The target was an IPT/TIG domain-containing protein from Deinococcus.

Target sequence: MRVFFLSSLLTVGAVGLGLTSCAPAAQVAGVTVTPVLIKLSPAAARGENVTVQGRYLGGPATSKVLLGADGNGAGGYAIPASAVVSWTDSQIVFTVPSNAPVGGSWLYVEVGGMRSTGLPFSVRQ

Starting nanobody, numbered sequentially along the chain, as is the target: EVQLVESGGGLVQAGGSLRLFCAASGFISSLNFVAWLRQAPGKRREWVAMIDSDGDTDYADSVKDRFTISRDNAKNTVSLQMNSLKPEDTAIYFCAAQEIDETVPPTAKKHWGQGTQVTVSS

A model of the two together, with the target as the first chain:
Amino acid sequence: MRVFFLSSLLTVGAVGLGLTSCAPAAQVAGVTVTPVLIKLSPAAARGENVTVQGRYLGGPATSKVLLGADGNGAGGYAIPASAVVSWTDSQIVFTVPSNAPVGGSWLYVEVGGMRSTGLPFSVRQ
Amino acid sequence: EVQLVESGGGLVQAGGSLRLFCAASGFISSLNFVAWLRQAPGKRREWVAMIDSDGDTDYADSVKDRFTISRDNAKNTVSLQMNSLKPEDTAIYFCAAQEIDETVPPTAKKHWGQGTQVTVSS
């Protein structure tokens, strides 16, 4: 069994060791928790990787990253599963889709239908 | 609860400068990030500048190199220096912040100010 948490800073190659696994959603004994986003790369071009740090981010099977939404969470689109590089309960790395519209918006994470608060994010040219 | 109050808005000629302030009722150092947003008439509210708890900053492309966000923990304020203002910068400017409550489980709260009007005349 392999599970590890990498600090965002040193997902770095400290251990580019691919020890990460798909963690289960953060639901303990029937208590539903809301995912929390803490920090992300606030801008990236299409094809570049973005690191999202948070808590209770679940796993890719039950969860999605939403880009292009407004500050209230309206609009936006889920990135495809193929864009996900890694996903742990505390960290997501994804590649900005090649068809992502350029511009500033808000990023959200949804875990089992529970949406986080958003963080600002820009798709750059 | 944290409350945010903006000040410093007004009317200014194109090419001019303004400095906006966001004052917090709680400790601004405990906020995960603070952002400035703006809403022009008939437009969506858009973020223009942000500063996180580590002091990292970022800007929308439309204001990059003209606007500077900064935080003063001793005065419990975040400010936005706006230089080289253009008529398209005319908007209501809002301060927003995220508070992360470190209970178990942790929760995130977003706080909004009421906004301050900036009008840039040509």

All structures and outcomes here were computed, with each design judged by a score of its predicted interface and not by experiment.

The first design combined p.Thr57Ile and p.Asp58Ala in the binder's CDR2 loop. Thr57 had no stable target contact, while Asp58 lay against target Pro42 and formed a salt bridge with target Arg124. Predicted affinity increased over the start, making this design the reference, the best so far and the basis for further edits. Ala58 kept the Pro42 contact, Ile57 made none, and binder Pro106 gained one with target Arg55. A small nonpolar group may suit the proline ring, but neither edit was tested alone.

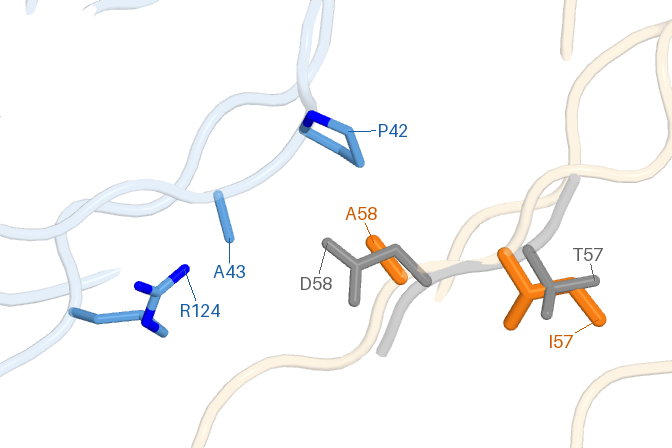
Edits p.Thr57Ile and p.Asp58Ala near target Pro42 and Arg124, with old side chains gray, new ones orange and target residues blue. Each close-up shows one of several predicted models, with close polar atoms joined by dashes; the discussion ignores those that don't recur across predictions.

Next, p.Asp52Tyr replaced one of three CDR2 aspartates that formed salt bridges with target Lys39. The design was a better predicted binder and became the reference. Tyr52 rested against Lys39, as binder Asp56 now did too. With two acids still balancing the charge, a ring against the lysine's long side chain was probably worth more than a third carboxylate.

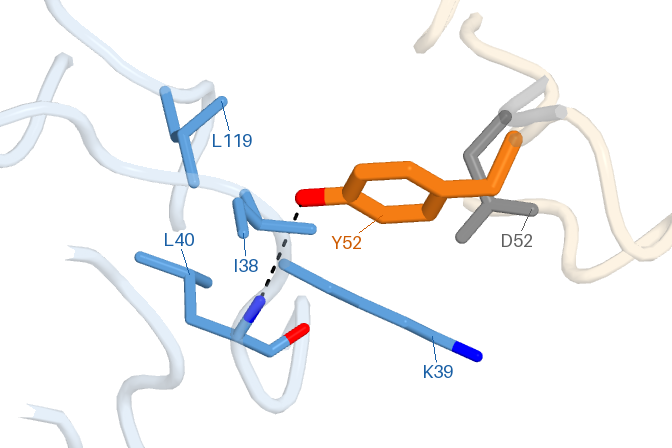
Edit p.Asp52Tyr beside target Ile38, Lys39, Leu40 and Leu119.

In CDR1, p.Asn32Tyr changed a residue that hydrogen-bonded to the backbone of target Ile38. Predicted affinity decreased, and Asn32 stayed. The tyrosine found no lasting partner, although binder Met50, Gln98 and Lys110 gained contacts. The short amide may fit the target backbone in a way that a bulky ring cannot.

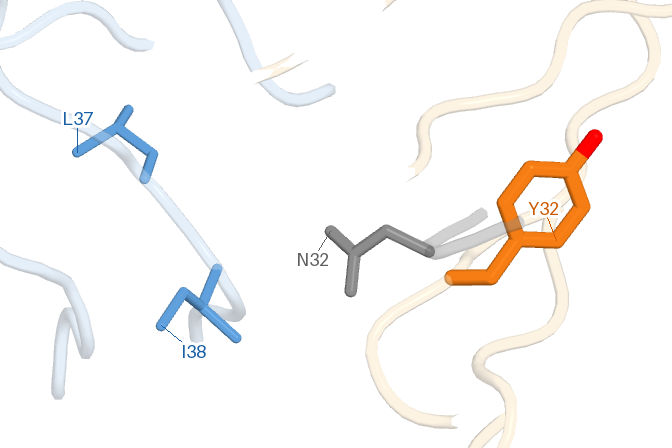
Edit p.Asn32Tyr with target Leu37 and Ile38.

The edit p.Asp54Ile put a hydrocarbon in place of another salt-bridge partner of target Lys39. This design was inferior by the score and was dropped. Ile54 still touched the lysine, which suggests that nonpolar contact could not substitute for charge at this position.

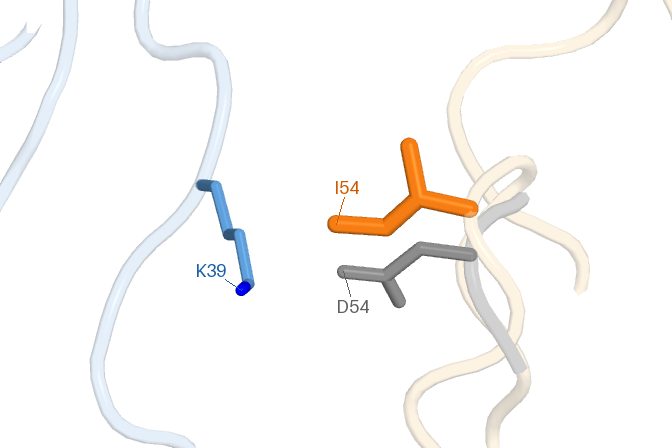
Edit p.Asp54Ile next to target Lys39.

Two binder residues facing target Lys39 then changed together, with p.Tyr52Asn replacing the ring and p.Asp54Lys reversing a charge. Predicted affinity decreased sharply, and the reference stood. The binder could no longer be placed reliably on the target. Repulsion between the lysines and loss of the ring were both plausible causes, but their effects could not be separated.

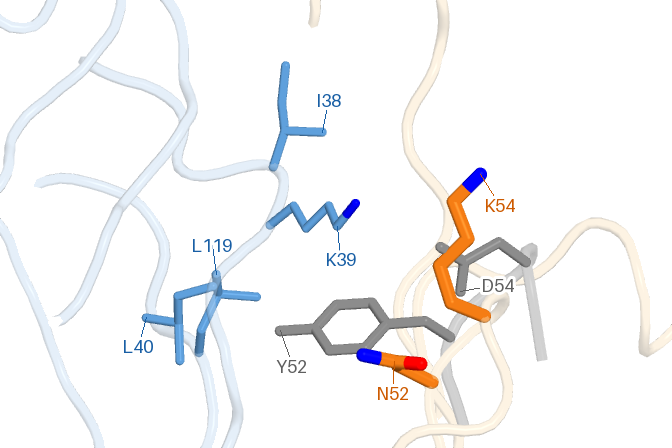
Edits p.Tyr52Asn and p.Asp54Lys with target Ile38, Lys39 and Leu40.

With p.Tyr52Glu, the ring lying against target Lys39 gave way to a flexible acid. The result was a poorer predicted binder, so Tyr52 remained. Glu52 formed a salt bridge with Lys39 and a hydrogen bond to the backbone of target Leu40. However, binder Asp56 lost its close packing with Lys39, and binder Leu37 lost contact with target Trp106. The new polar bonds apparently did not make up for the ring.

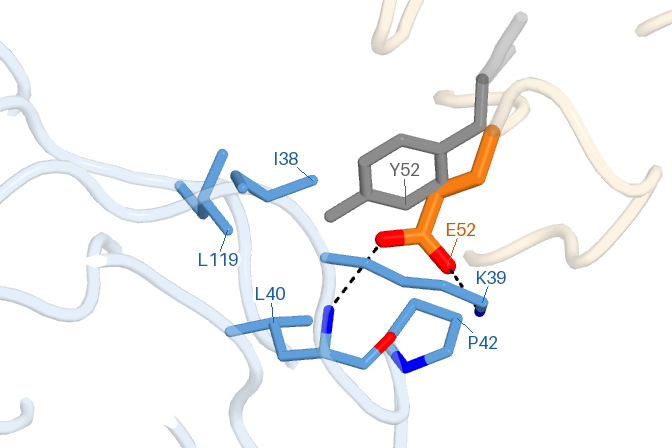
Edit p.Tyr52Glu among target Lys39, Leu40 and Pro42.

The edit p.Asp56Glu lengthened an acid that both lay against target Lys39 and paired with its charge. Predicted affinity was essentially unchanged, and the reference kept Asp56. Glu56 made the same contacts, so the site seemed to have room for an extra methylene group.

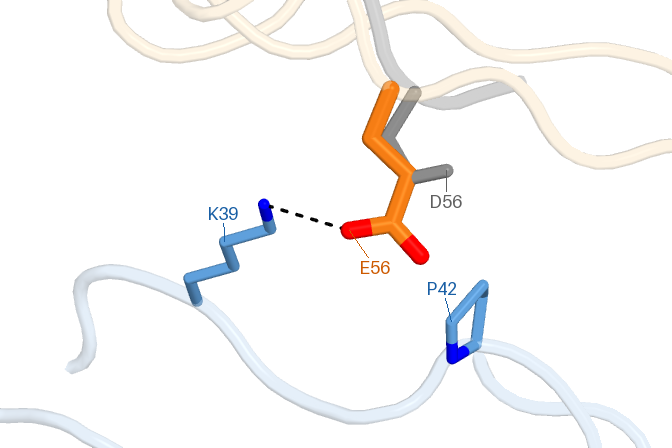
Edit p.Asp56Glu near target Lys39 and Pro42.

Another design joined p.Tyr52Asp to p.Lys110Ile in CDR3. Tyr52 had rested on target Lys39, while Lys110 only grazed target Gly71. The design was level with the reference by the score, and neither edit was kept. Asp52 restored its salt bridge, Ile110 met target Thr117, and binder Arg44 lost a salt bridge with target Asp70. Since aspartate had already compared unfavorably with tyrosine, Ile110 may have offset that cost, although it was never added alone to the reference.

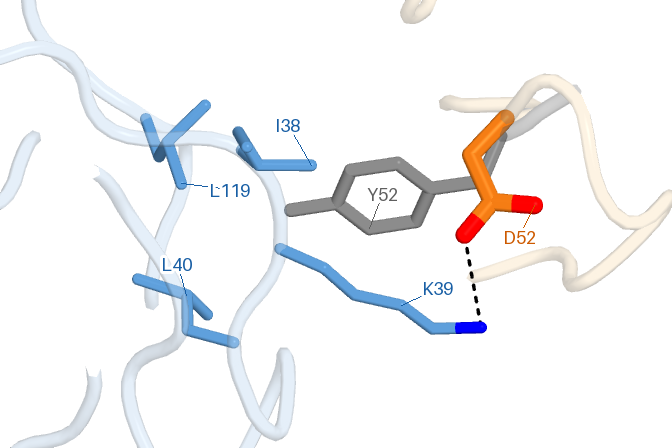
Edit p.Tyr52Asp with target Ile38, Lys39, Leu40 and Leu119.

The same binder lysine, with its faint contact to target Gly71, was then shortened by p.Lys110Ser. Predicted affinity held steady, and the reference was retained. Ser110 had no consistent contact, binder Gln98 lost a hydrogen bond to target Thr117, and binder Ile100 lost contact with target Val36. These interactions, like the lysine itself, appeared dispensable.

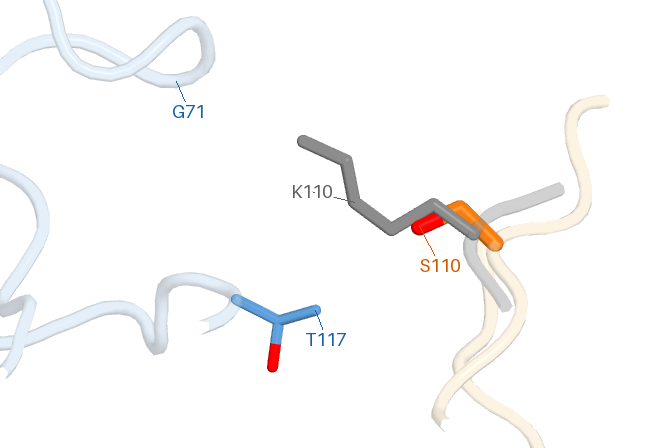
Edit p.Lys110Ser near target Gly71 and Thr117.

Back in CDR1, p.Phe33Leu trimmed a side chain that sat against target Leu119 and Pro120. Superior by the score, this design became the reference. Leu33 kept only the Pro120 contact, while binder Met50 reached target Pro42 and binder Gln98 bonded to the backbone of target Leu37. The smaller residue may have let its neighbors settle, but both gains had also appeared with p.Asn32Tyr, so they did not explain the result by themselves.

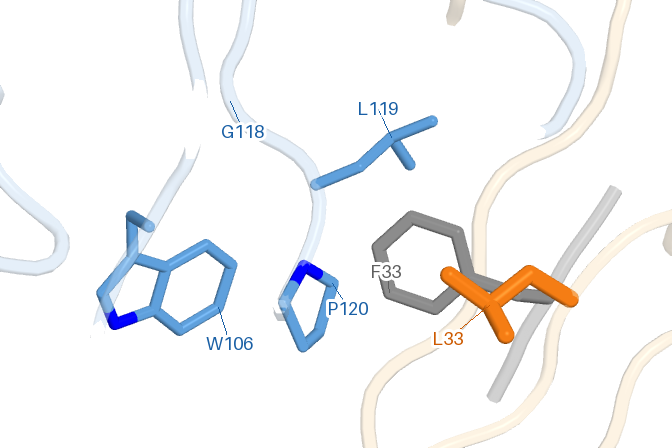
Edit p.Phe33Leu beside target Trp106, Leu119 and Pro120.

The edit p.Tyr52Pro exchanged the aromatic partner of target Lys39 for proline. It gave a much poorer predicted binder and was discarded. No dependable arrangement of the complex emerged. Proline has little reach and restricts the backbone, so it may have distorted CDR2 as well as removing the contact.

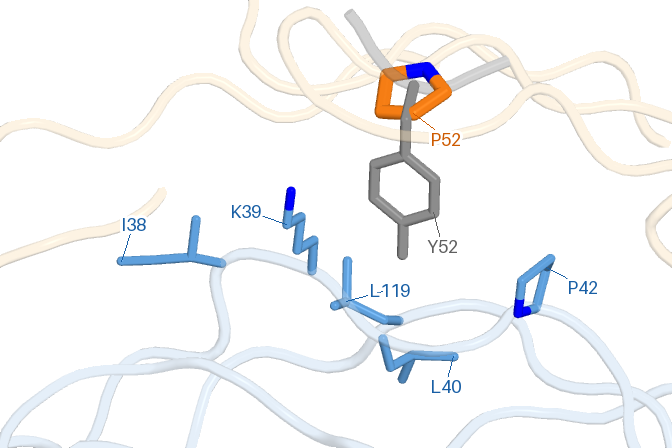
Edit p.Tyr52Pro with target Lys39, Leu40 and Pro42.

The pair p.Asn32Glu and p.Tyr52Leu altered both the residue bonded to the backbone of target Ile38 and the ring on target Lys39. Predicted affinity decreased greatly, and neither edit was carried forward. The modelled complex was too uncertain for contacts to be read. An acid may be ill suited to that stretch of backbone, or leucine a poor substitute for tyrosine, or both.

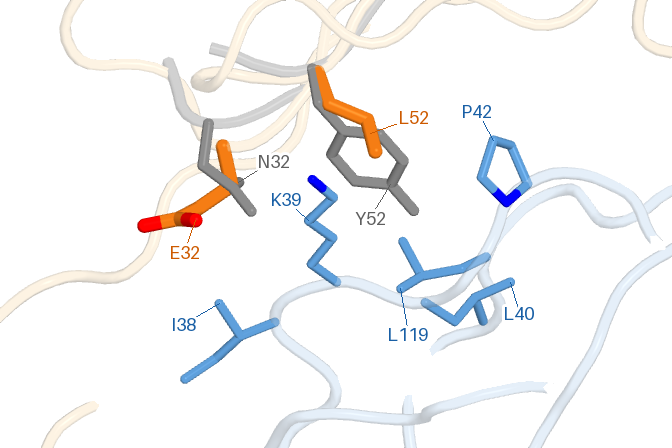
Edits p.Asn32Glu and p.Tyr52Leu, overlaid on the reference pose, with target Ile38, Lys39 and Leu40.

In CDR3, p.Pro105Leu replaced a proline nestled against target Val33 and Tyr56. Predicted affinity increased, and the design took over as the reference. Leu105 only brushed those two residues and target Val28 and Val31. Elsewhere, binder Tyr52 gained a hydrogen bond to the backbone of target Leu40, and binder Gln98 gained one to that of target Ile38. Leucine suits such nonpolar surroundings, but its light contacts suggest that the benefit may have come partly from freeing the loop.

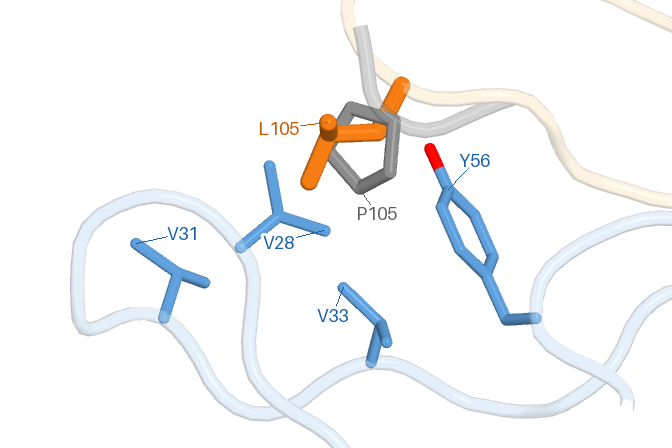
Edit p.Pro105Leu among target Val28, Val31, Val33 and Tyr56.

On this reference, p.Asn32Tyr was tried again, with Asn32 still bonded to the backbone of target Ile38. The design was far inferior by the score and was set aside. This time Tyr32 touched Ile38 and bonded to the backbone of target Leu37, while binder Gln98 lost its bond to Ile38. Tyrosine thus fared worse with or without contacts of its own, which points to a preference for the asparagine's size and bonding geometry.

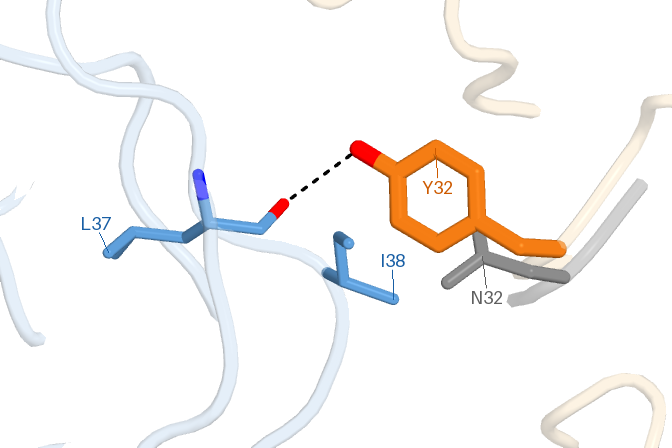
Edit p.Asn32Tyr alongside target Leu37 and Ile38.

Applied alone, p.Tyr52Asp removed a tyrosine that now engaged both target Lys39 and the backbone of target Leu40. A large decrease in predicted affinity followed, leaving the reference in place. Asp52 formed its salt bridge, but binder Asp54 and Asp56 no longer packed closely with Lys39, and binder Gln98 lost its bond to target Ile38. The tyrosine probably helped to organize the surrounding contacts.

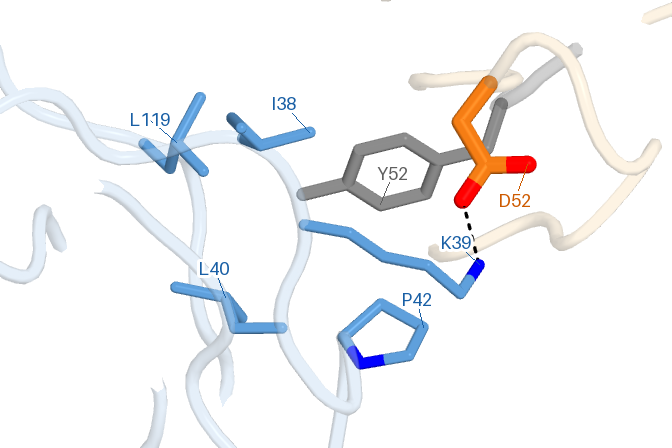
Edit p.Tyr52Asp near target Ile38, Lys39, Leu40 and Pro42.

The CDR3 edits p.Gln98Ile and p.Thr107Ser came together. Gln98 had bonded to the backbone of target Leu37 and Ile38, and Thr107 had skimmed target Val36. The design was a comparable predicted binder and was not adopted. Ser107 kept the faint contact, while Ile98 lay loosely by target Trp106, Thr117, Gly118 and Leu119. In the binder framework, Trp47 traded contacts with target Gly104, Ser105 and Trp106 for one with target Pro42. Such rearrangement may have balanced the lost hydrogen bonds.

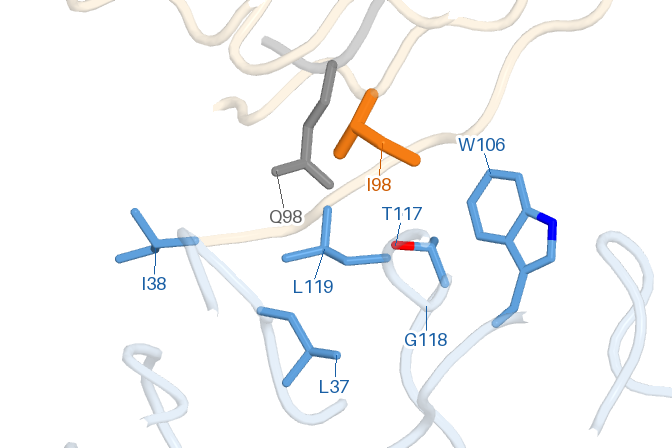
Edit p.Gln98Ile with target Leu37, Ile38, Trp106 and Thr117.

The edit p.Tyr52Phe removed only the hydroxyl from the residue that lay on target Lys39 and bonded to the backbone of target Leu40. Predicted affinity decreased steeply, and tyrosine was retained. Phe52 kept the lysine contact but not the hydrogen bond, and binder Gln98 again lost its bond to target Ile38. Because glutamate had earlier bonded to Leu40 and still fallen short, the position seemed to need ring and hydroxyl together.

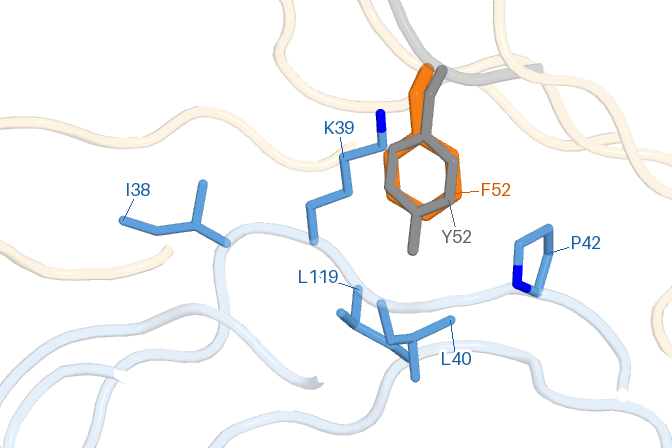
Edit p.Tyr52Phe beside target Ile38, Lys39 and Leu40.

The best design overall carried p.Phe33Leu, p.Asp52Tyr, p.Thr57Ile, p.Asp58Ala and p.Pro105Leu. It was a far better predicted binder than the start, with a confidently modelled interface.

Its sequence: EVQLVESGGGLVQAGGSLRLFCAASGFISSLNLVAWLRQAPGKRREWVAMIYSDGDIAYADSVKDRFTISRDNAKNTVSLQMNSLKPEDTAIYFCAAQEIDETVLPTAKKHWGQGTQVTVSS

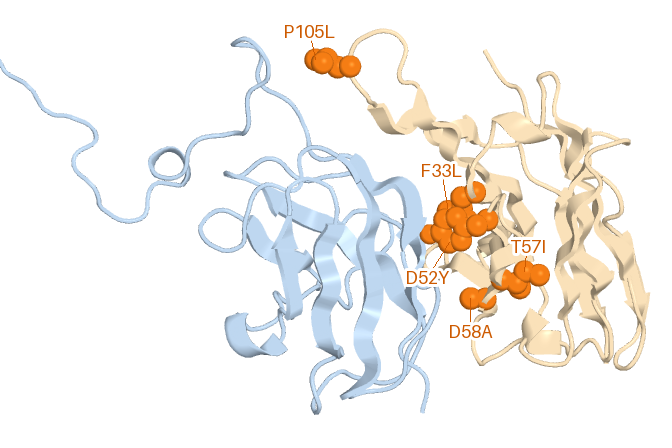
The whole final complex, with the target pale blue, the binder pale orange and side chains that differ from the start as orange spheres.

The predictions favored a binder that surrounded target Lys39 and hydrogen-bonded to the backbone on either side of it. On the binder, that meant tyrosine at 52, asparagine at 32 and acids at 54 and 56, with either aspartate or glutamate serving at 56. Leucine was preferred to phenylalanine at 33 and to proline at 105, while Ile57 and Ala58 were favored as a pair. Positions 98, 107 and 110 tolerated the changes tried.

Several unedited binder residues also carried the modelled interface. Leu37 and Trp47 lay against target Trp106, Met50 against target Pro42 and Pro120, and Ile100 against target Ile38, while Glu102 paired with target Arg55 and Pro106 met target Tyr56. The predictions argued against a bulky ring at binder position 32, against giving up the acid at 54, and most consistently against replacing Tyr52, even with phenylalanine.